Reshaping an antibody Fv against Peptidase B

The surface that this antibody Fv covered on Peptidase B from Enterobacterales was a patchwork of helix, strand and loop, with nonpolar side chains lying near several basic ones. All structures and outcomes here came from computation, and none from experiment.

The target, possibly one domain of the enzyme: MTTETMQITLSHQPADARWGEKALLSTNNDGITIHLTGNGKLGAIQRAARKIDGQGIRQVTLAGEGWGLEQSWAFWQGFRGPKGQRSVEWPQLSADDRQELDRRLKIVDWVRDTINMPAEDLGPEQLRPAPLT

The starting Fv: VH: EVQLVESGGGLVKPGGSLKLSCAASGFTIKNQHMSWVRQTPEKRLELVAHIGYNGDSTYYPDTVKGRFTISRDNAKNTLYLQMSSLKSEDTAMYYCTRSDFLMFTPDYWGQGTTLTVSS VL: DIVMTQSHKFMSTSVGDRVSITCKASQDIEVDLAWYQQRPGQSPKLLIYSASVRHTGVPDRFTGSGSGTDFTFTISSVQAEDLAVYYCQQSEDEAYTFGGGTKLEIK

This is the structural model for those sequences.
């Protein structure tokens, strides 16, 4: 049952030239980077998440800076797919932003948010992606 | 030297079944995206099956969904395509392909194996 | 499905000429486009990916450009061995699709 969790980070810098000057995604030893170098950054996150889902990746952690409510939601919209279960380890959000994310996600299971909370206090908030139709 | 060698093609009647194999050498298919792409007699290229690098993700276009199944055996370094309920429209040259991680761009293609579906 | 359209099925040219082949996507695919060459009797060979990046070993005379929905593949000085069918391919996700191909004939 070992499924590797892929670390997903945001960057406002271009990818290394081997990926192409306008590449949306690149990889390194730490995980996958989404390169946000143009306009429409939420749309870019959603498209990137769709490509990540297309790799067969089913468990991710939204890591590093820049993952607010809207960025996290945009990622989910692209990452949720037509088949199988997905899980996202959400970033730490403000109480208000977390409540709003919960509202948007309430028709699906929570993806576990192991970074944002002492896991024992409030129980795990496990979020499961819904199949995309 | 990277090689992909398809086999198992032949003549099949409509409604029949056939299993294609693709033996890889010079690299391991483990952690690689693998696909079957066919070329029709009209020279159109069509993806017919894709399997993700970890084996959990598959894709089939509607034209073959439910009839074709892609699978891999990493220990044998071999990719498979099980085909059933074959139609004359499935007549084509079938290529085994490999794509790098994060790329949906086949960069290695086998020589192909021919399937003919005819009464 | 994303439909890839190559409007010319055939093009005739001479050695040394510059030739351009076009490809149109039915929706915005940014730069997720590849070009393939298939010489007679051979399997397709990747030439260009990410719209403009040459694959390893591909000669400089082959270039690609464009983004969004309109893409162009150019051979700056055609050689006799460039007799082939050229296909574009959208690479946006695992459900990738190909154009219908453009056959380049050398006079």
């Amino acid at each position: 049952m070992t499924t590797e969790t892929m670390q997903i980070t945001l960057s406002h810098q271009p990818a290394d030239a081997r990926w192409g000057e306008k590449a949306l995604l690149s990889t390194n030893n730490d995980g996958i980077t989404i390169h946000l170098t143009g306009n429409g950054k939420l749309g870019a996150i959603q498209r990137a998440a769709r490509k990540i889902d297309g790799q067969g990746i089913r468990q991710v952690t939204l890591a590093g800076e820049g993952w607010g409510l809207e960025q996290s939601w945009a990622f989910w919209q692209g990452f949720r797919g037509p088949k199988g279960q997905r899980s996202v380890e959400w970033p730490q959000l403000s109480a208000d932003d977390r409540q709003e994310l919960d509202r948007r996600l309430k028709i699906v299971d929570w993806v576990r948010d192991t970074i944002n909370m002492p896991a024992e206090d409030l129980g795990p908030e496990q979020l499961r992606p819904a199949p995309l139709t | 030297e990277v090689q992909l060698v398809e086999s198992g093609g032949g003549l099949v009647k409509p409604g029949g079944s056939l299993k294609l194999s693709c033996a890889a050498s010079g690299f391991t298919i483990k952690n690689q995206h693998m696909s079957w792409v066919r070329q029709t007699p009209e020279k159109r290229l069509e993806l017919v099956a894709h399997i993700g690098y970890n084996g959990d993700s598959t894709y089939y276009p509607d034209t073959v969904k439910g009839r074709f199944t892609i699978s891999r055996d990493n220990a044998k370094n071999t990719l498979y395509l099980q085909m059933s309920s074959l139609k004359s429209e499935d007549t084509a040259m079938y290529y085994c392909t490999r794509s790098d991680f994060l790329m949906f761009t086949p960069d290695y293609w086998g020589q192909g194996t021919t399937l003919t579906v005819s009464s | 499905d994303i439909v890839m359209t190559q409007s010319h099925k055939f093009m005739s040219t001479s050695v040394g000429d510059r030739v351009s082949i076009t490809c149109k996507a039915s929706q915005d695919i940014e730069v997720d486009l590849a070009w393939y060459q298939q010489r007679p009797g051979q399997s397709p060979k990747l030439l260009i990916y990410s719209a403009s990046v040459r694959h390893t070993g591909v000669p400089d005379r082959f270039t690609g450009s464009g983004s969004g929905t309109d893409f162009t593949f150019t051979i700056s000085s055609v050689q006799a061995e460039d007799l082939a069918v050229y296909y574009c391919q959208q690479s946006e996700d695992e459900a990738y699709t190909f154009g219908g191909g453009t056959k380049l004939e050398i006079k």

HC and LC mark the binder's heavy and light chains, and residues without either label belong to the target. Numbering is sequential along each chain. Each design was built on, and compared with, the incumbent, meaning the best one so far.

The first design put leucine in place of HC His33, in CDR-H1, and this increased the predicted affinity. Histidine had packed against the target's helical Gln55 and hydrogen-bonded to it, while leucine kept only the packing. Nearby, HC Tyr53 traded side-on packing for a backbone hydrogen bond with Gln55, HC Asn54 went from bonding to Gly56 to resting against it, and HC Phe104 reached Lys51. A nonpolar neighbour for Gln55 may have let the surrounding loops settle better. This became the incumbent.

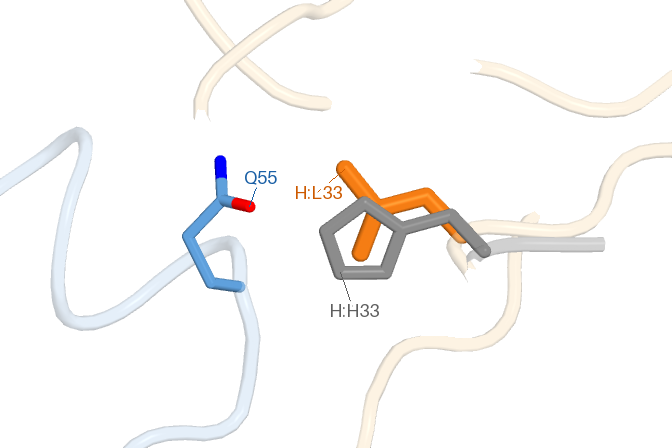
Leucine in place of HC His33 beside Gln55, with the old side chain gray, the new one orange and the target's residues blue. Here and below, any dashes link polar atoms that lie close in one sampled model; the text goes by what most predictions agree on, which may be fewer bonds.

For proline in place of HC Asn54 (CDR-H2) with methionine in place of LC Glu30 (CDR-L1), the model expected binding to rise. Asparagine had lain against Gly56 and Arg58, whereas proline met the nonpolar Ile57. The backbones of HC Tyr53 and HC Gly55 gained hydrogen bonds to Gln55 and Gly56 respectively, perhaps because proline restrained the loop. Methionine exchanged a salt bridge with Arg47 for packing against it, which arginine's long aliphatic stem allows. Neither mutation could be credited alone, and both were carried forward.

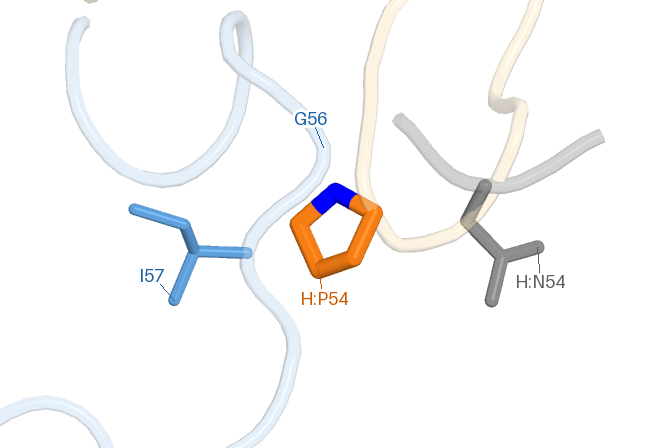
Proline in place of HC Asn54 near Gly56 and Ile57, with the old binder laid onto the new pose.

When it came to alanine in place of HC Leu33 with leucine in place of HC Tyr53 (CDR-H2), predicted binding got worse. Alanine hardly reached Gln55, and HC Leu53 kept the bond to that residue's backbone but not tyrosine's other hydrogen bond to it. HC Pro54 also left Ile57, and HC Gly55 lost its bond to Gly56. Shrinking both side chains probably left CDR-H2 less well supported. The incumbent stayed.

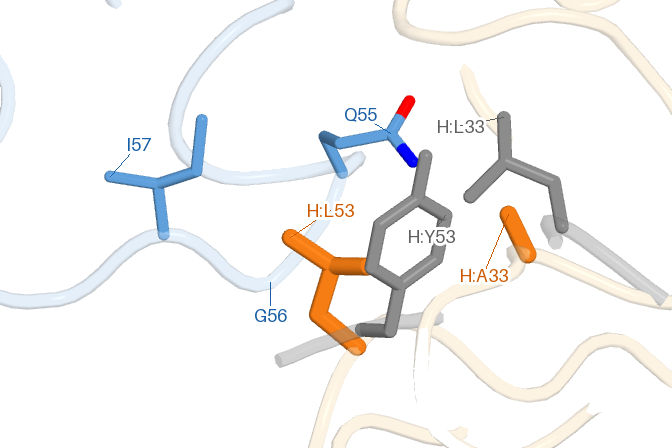
Leucine in place of HC Tyr53 and alanine in place of HC Leu33, with Gln55, Gly56 and Ile57.

The variant with histidine in place of HC Leu33 and, again, leucine in place of HC Tyr53 was expected to bind far more weakly than the incumbent. Both original residues had engaged Gln55, but the variant could not be placed reliably, so its contacts were unknown. It differed from the previous design only at HC position 33, suggesting that histidine suited that spot less well than even alanine.

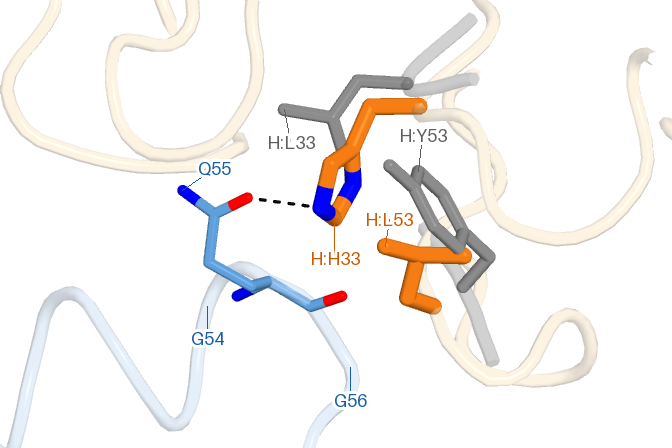
Leucine in place of HC Tyr53 and histidine in place of HC Leu33, with Gly54, Gln55 and Gly56.

The predicted outcome of serine in place of LC Asp32 (CDR-L1) with asparagine in place of LC Glu94 (CDR-L3) was a large loss of binding. The acids had formed salt bridges with Lys51 and Arg50 respectively. Serine offered Lys51 only a hydrogen bond, and asparagine bonded to the Gly54 backbone instead of pairing with Arg50. LC Asp93 lost its own bridge to Arg50 as well. Neutral polar groups seemed poor substitutes for negative charge along this basic helix.

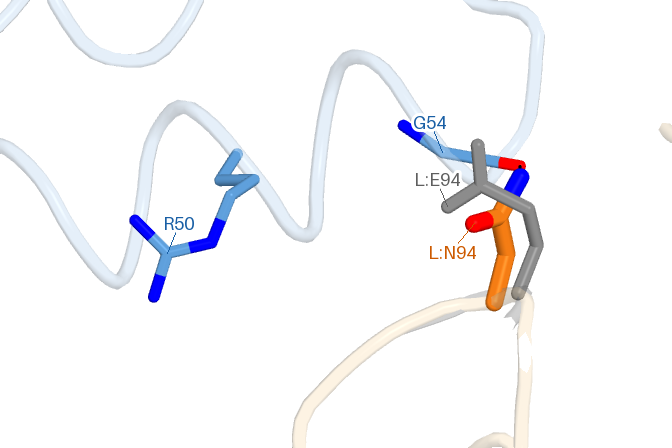
Asparagine in place of LC Glu94, with Arg50 and Gly54.

Isoleucine in place of HC Leu33, together with methionine in place of HC Phe104 (CDR-H3), sharply decreased the predicted affinity. Isoleucine, which branches closer to the backbone than leucine, only grazed Gln55. The phenyl ring had spanned Lys51, Gly54 and Gln55, while methionine reached just Gln55. CDR-H2 also lost backbone hydrogen bonds, and new packing elsewhere did not compensate. Shape apparently mattered beyond hydrophobicity, though either mutation could have been responsible.

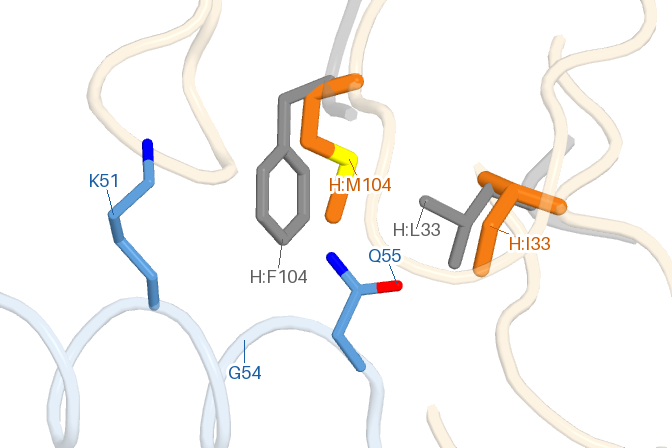
Methionine in place of HC Phe104 and isoleucine in place of HC Leu33, with Lys51, Gly54 and Gln55.

For tryptophan in place of HC Phe101 (CDR-H3) with leucine in place of LC Tyr49 (framework), the model expected binding to fall steeply. Tryptophan retained phenylalanine's contacts with Thr27, Ile32 and Ile57 and added Met6, but let go of Gln55, as did HC Leu33 and HC Tyr53. Leucine, lacking a hydroxyl, could not reproduce tyrosine's hydrogen bond to the Arg18 backbone. The larger ring may have displaced the heavy chain from Gln55, and a new salt bridge from HC Asp100 to Arg18 did not rescue the pair.

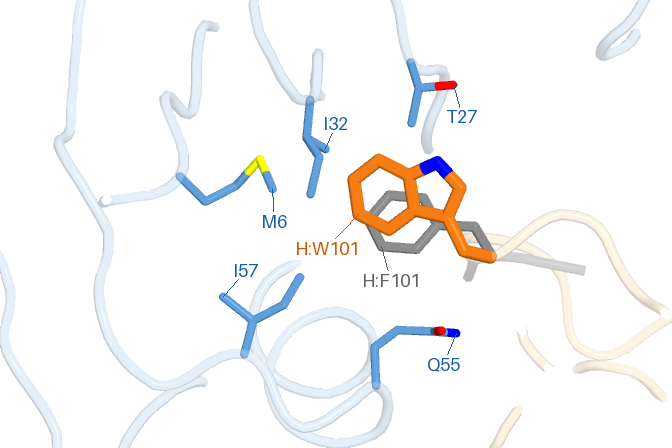
Tryptophan in place of HC Phe101, with Met6, Thr27, Ile32, Gln55 and Ile57.

With histidine in place of HC Ser57 (CDR-H2) and proline in place of HC Phe101, predicted binding got much worse. Serine had only skimmed the stretch from Gly54 to Arg58, whereas phenylalanine had covered a largely nonpolar patch. No dependable pose emerged. Exchanging that ring for a small residue that constrains the backbone was a plausible cause, but histidine might have contributed.

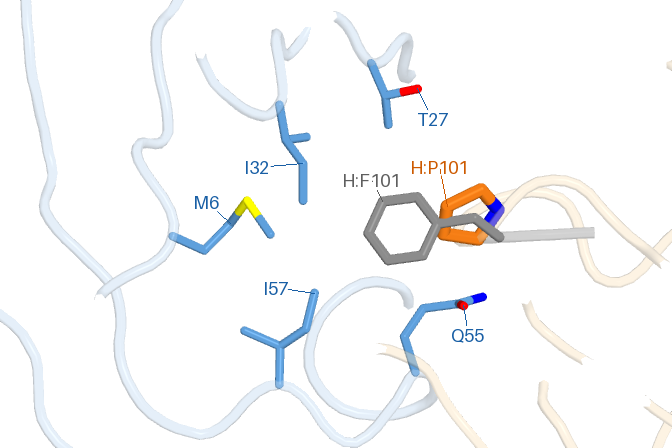
Proline in place of HC Phe101, with Met6, Thr27, Ile32, Gln55 and Ile57.

The design with glutamate in place of HC Leu33 and isoleucine in place of LC Val31 (CDR-L1) was predicted to bind much more weakly than the incumbent. Leucine had rested against Gln55 and valine against Lys22, in a target loop. The variant's position was too uncertain to read contacts from. Putting a charge at a packing site looked costlier than adding a methylene, but that was only an inference.

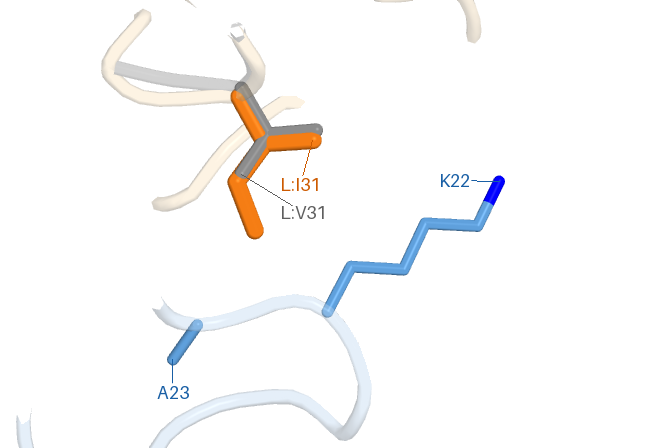
Isoleucine in place of LC Val31 near Lys22 and Ala23, with the variant laid onto the earlier design's pose.

The computed outcome of phenylalanine in place of HC Tyr53 was no real change in binding. The hydrogen bonds to Gln55 survived, as they came from the binder's backbone, and the new residue also packed against Gln55. The hydroxyl therefore appeared dispensable here. The incumbent kept its tyrosine.

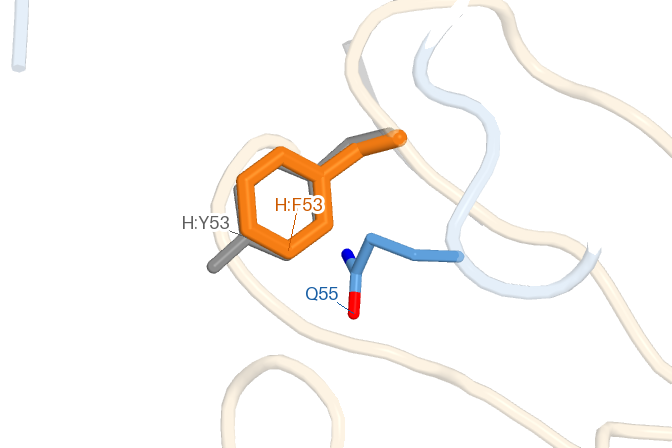
Phenylalanine in place of HC Tyr53, beside Gln55.

Threonine in place of HC Leu102 (CDR-H3), combined with asparagine in place of LC Asp28 (CDR-L1), greatly decreased the predicted affinity. Leucine had nestled among Leu25, Ile32, Ile52 and Gln55, its backbone bonding to Gln55, and the aspartate's backbone had bonded to Arg47. The modelled complex was unreliable. Short, polar threonine would probably fill that greasy recess poorly, while asparagine removed a negative charge near the basic helix.

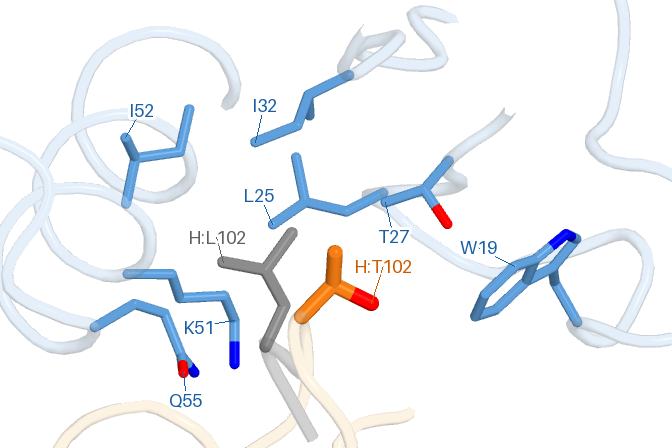
Threonine in place of HC Leu102, with Trp19, Leu25, Ile32, Ile52 and Gln55 among the surrounding target residues.

For valine in place of HC Ile29 (CDR-H1) with aspartate in place of HC Gly55 (CDR-H2), the model expected binding to rise. Neither residue at HC position 29 made lasting contact with the target. Aspartate kept glycine's backbone bond to Gly56, packed against Gly56 and Arg58, and formed a salt bridge with Arg58, which also gained a hydrogen bond from HC Ser57. The new charge pair was the likelier explanation, although an indirect effect of valine could not be excluded. Both mutations entered the new incumbent.

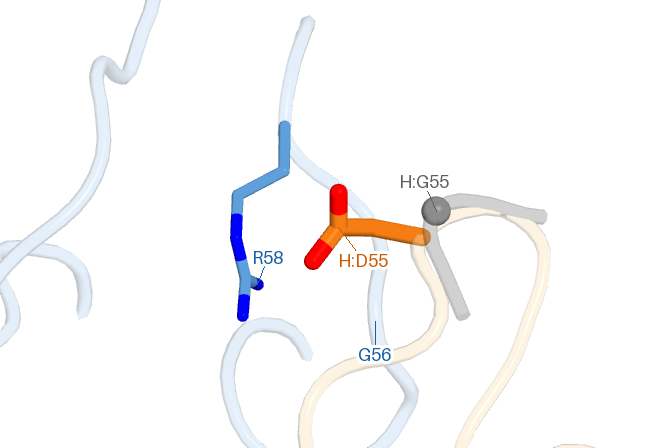
Aspartate in place of HC Gly55, with Gly56 and Arg58.

When it came to serine in place of HC Pro54 with asparagine in place of LC Asp93 (CDR-L3), predicted binding got far worse. Serine hydrogen-bonded to the Gly56 backbone but gave up proline's contact with Ile57, and HC Asp55 slipped away from Gly56. Asparagine lost the salt bridge to Arg50 and found no stable partner. A looser loop and a missing charge could both have hurt, despite a new bridge between HC Asp56 and Arg58.

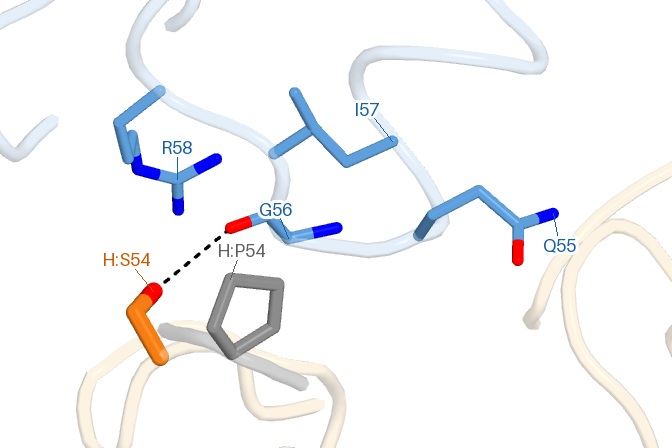
Serine in place of HC Pro54, with Gln55, Gly56, Ile57 and Arg58.

The variant with phenylalanine in place of HC Tyr53 and tyrosine in place of LC Ile29 (CDR-L1) was expected to bind far more weakly than the incumbent. HC Tyr53 had been bonded to Gln55 and LC Ile29 had just brushed Arg47, but no trustworthy pose showed what replaced these contacts. Since the phenylalanine had been neutral on an earlier incumbent, suspicion fell on the bulky LC tyrosine, which may have distorted its loop.

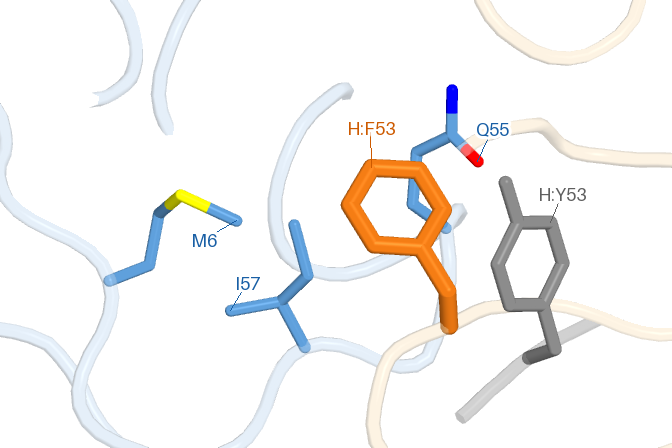
Phenylalanine in place of HC Tyr53, with Met6, Gln55 and Ile57.

The best design overall was thus the incumbent carrying HC Val29, HC Leu33, HC Pro54, HC Asp55 and LC Met30. It was predicted to bind far better than the starting Fv, with a confidently modelled interface.

Its sequence: VH: EVQLVESGGGLVKPGGSLKLSCAASGFTVKNQLMSWVRQTPEKRLELVAHIGYPDDSTYYPDTVKGRFTISRDNAKNTLYLQMSSLKSEDTAMYYCTRSDFLMFTPDYWGQGTTLTVSS VL: DIVMTQSHKFMSTSVGDRVSITCKASQDIMVDLAWYQQRPGQSPKLLIYSASVRHTGVPDRFTGSGSGTDFTFTISSVQAEDLAVYYCQQSEDEAYTFGGGTKLEIK

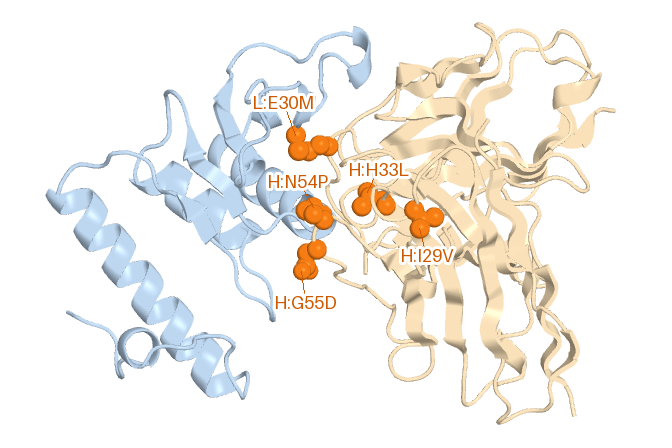
The whole final complex, with the target pale blue, the binder pale orange and the side chains that differ from the start as orange spheres.

Taken together, the predictions favored close nonpolar packing around the target's Gln55, flanked by acidic residues. That meant leucine at HC 33, an aromatic ring at HC 53, leucine at HC 102 for the recess by Leu25, Ile32 and Ile52, and phenylalanines at HC 101 and HC 104. Along the Gly56 loop they favored proline at HC 54 against Ile57 and aspartate at HC 55 facing Arg58. On the light chain they favored acids at LC 32, LC 93 and LC 94 for Lys51 and Arg50, and tyrosine at LC 49 for the Arg18 backbone, while methionine served at LC 30 beside Arg47.

The changes to avoid, by the same predictions, were neutralizing those acids, shrinking or polarizing the central nonpolar residues, and adding bulk at HC 101 or LC 29. Most of these were tried only in pairs, so the overall pattern was firmer than the verdict on any single position.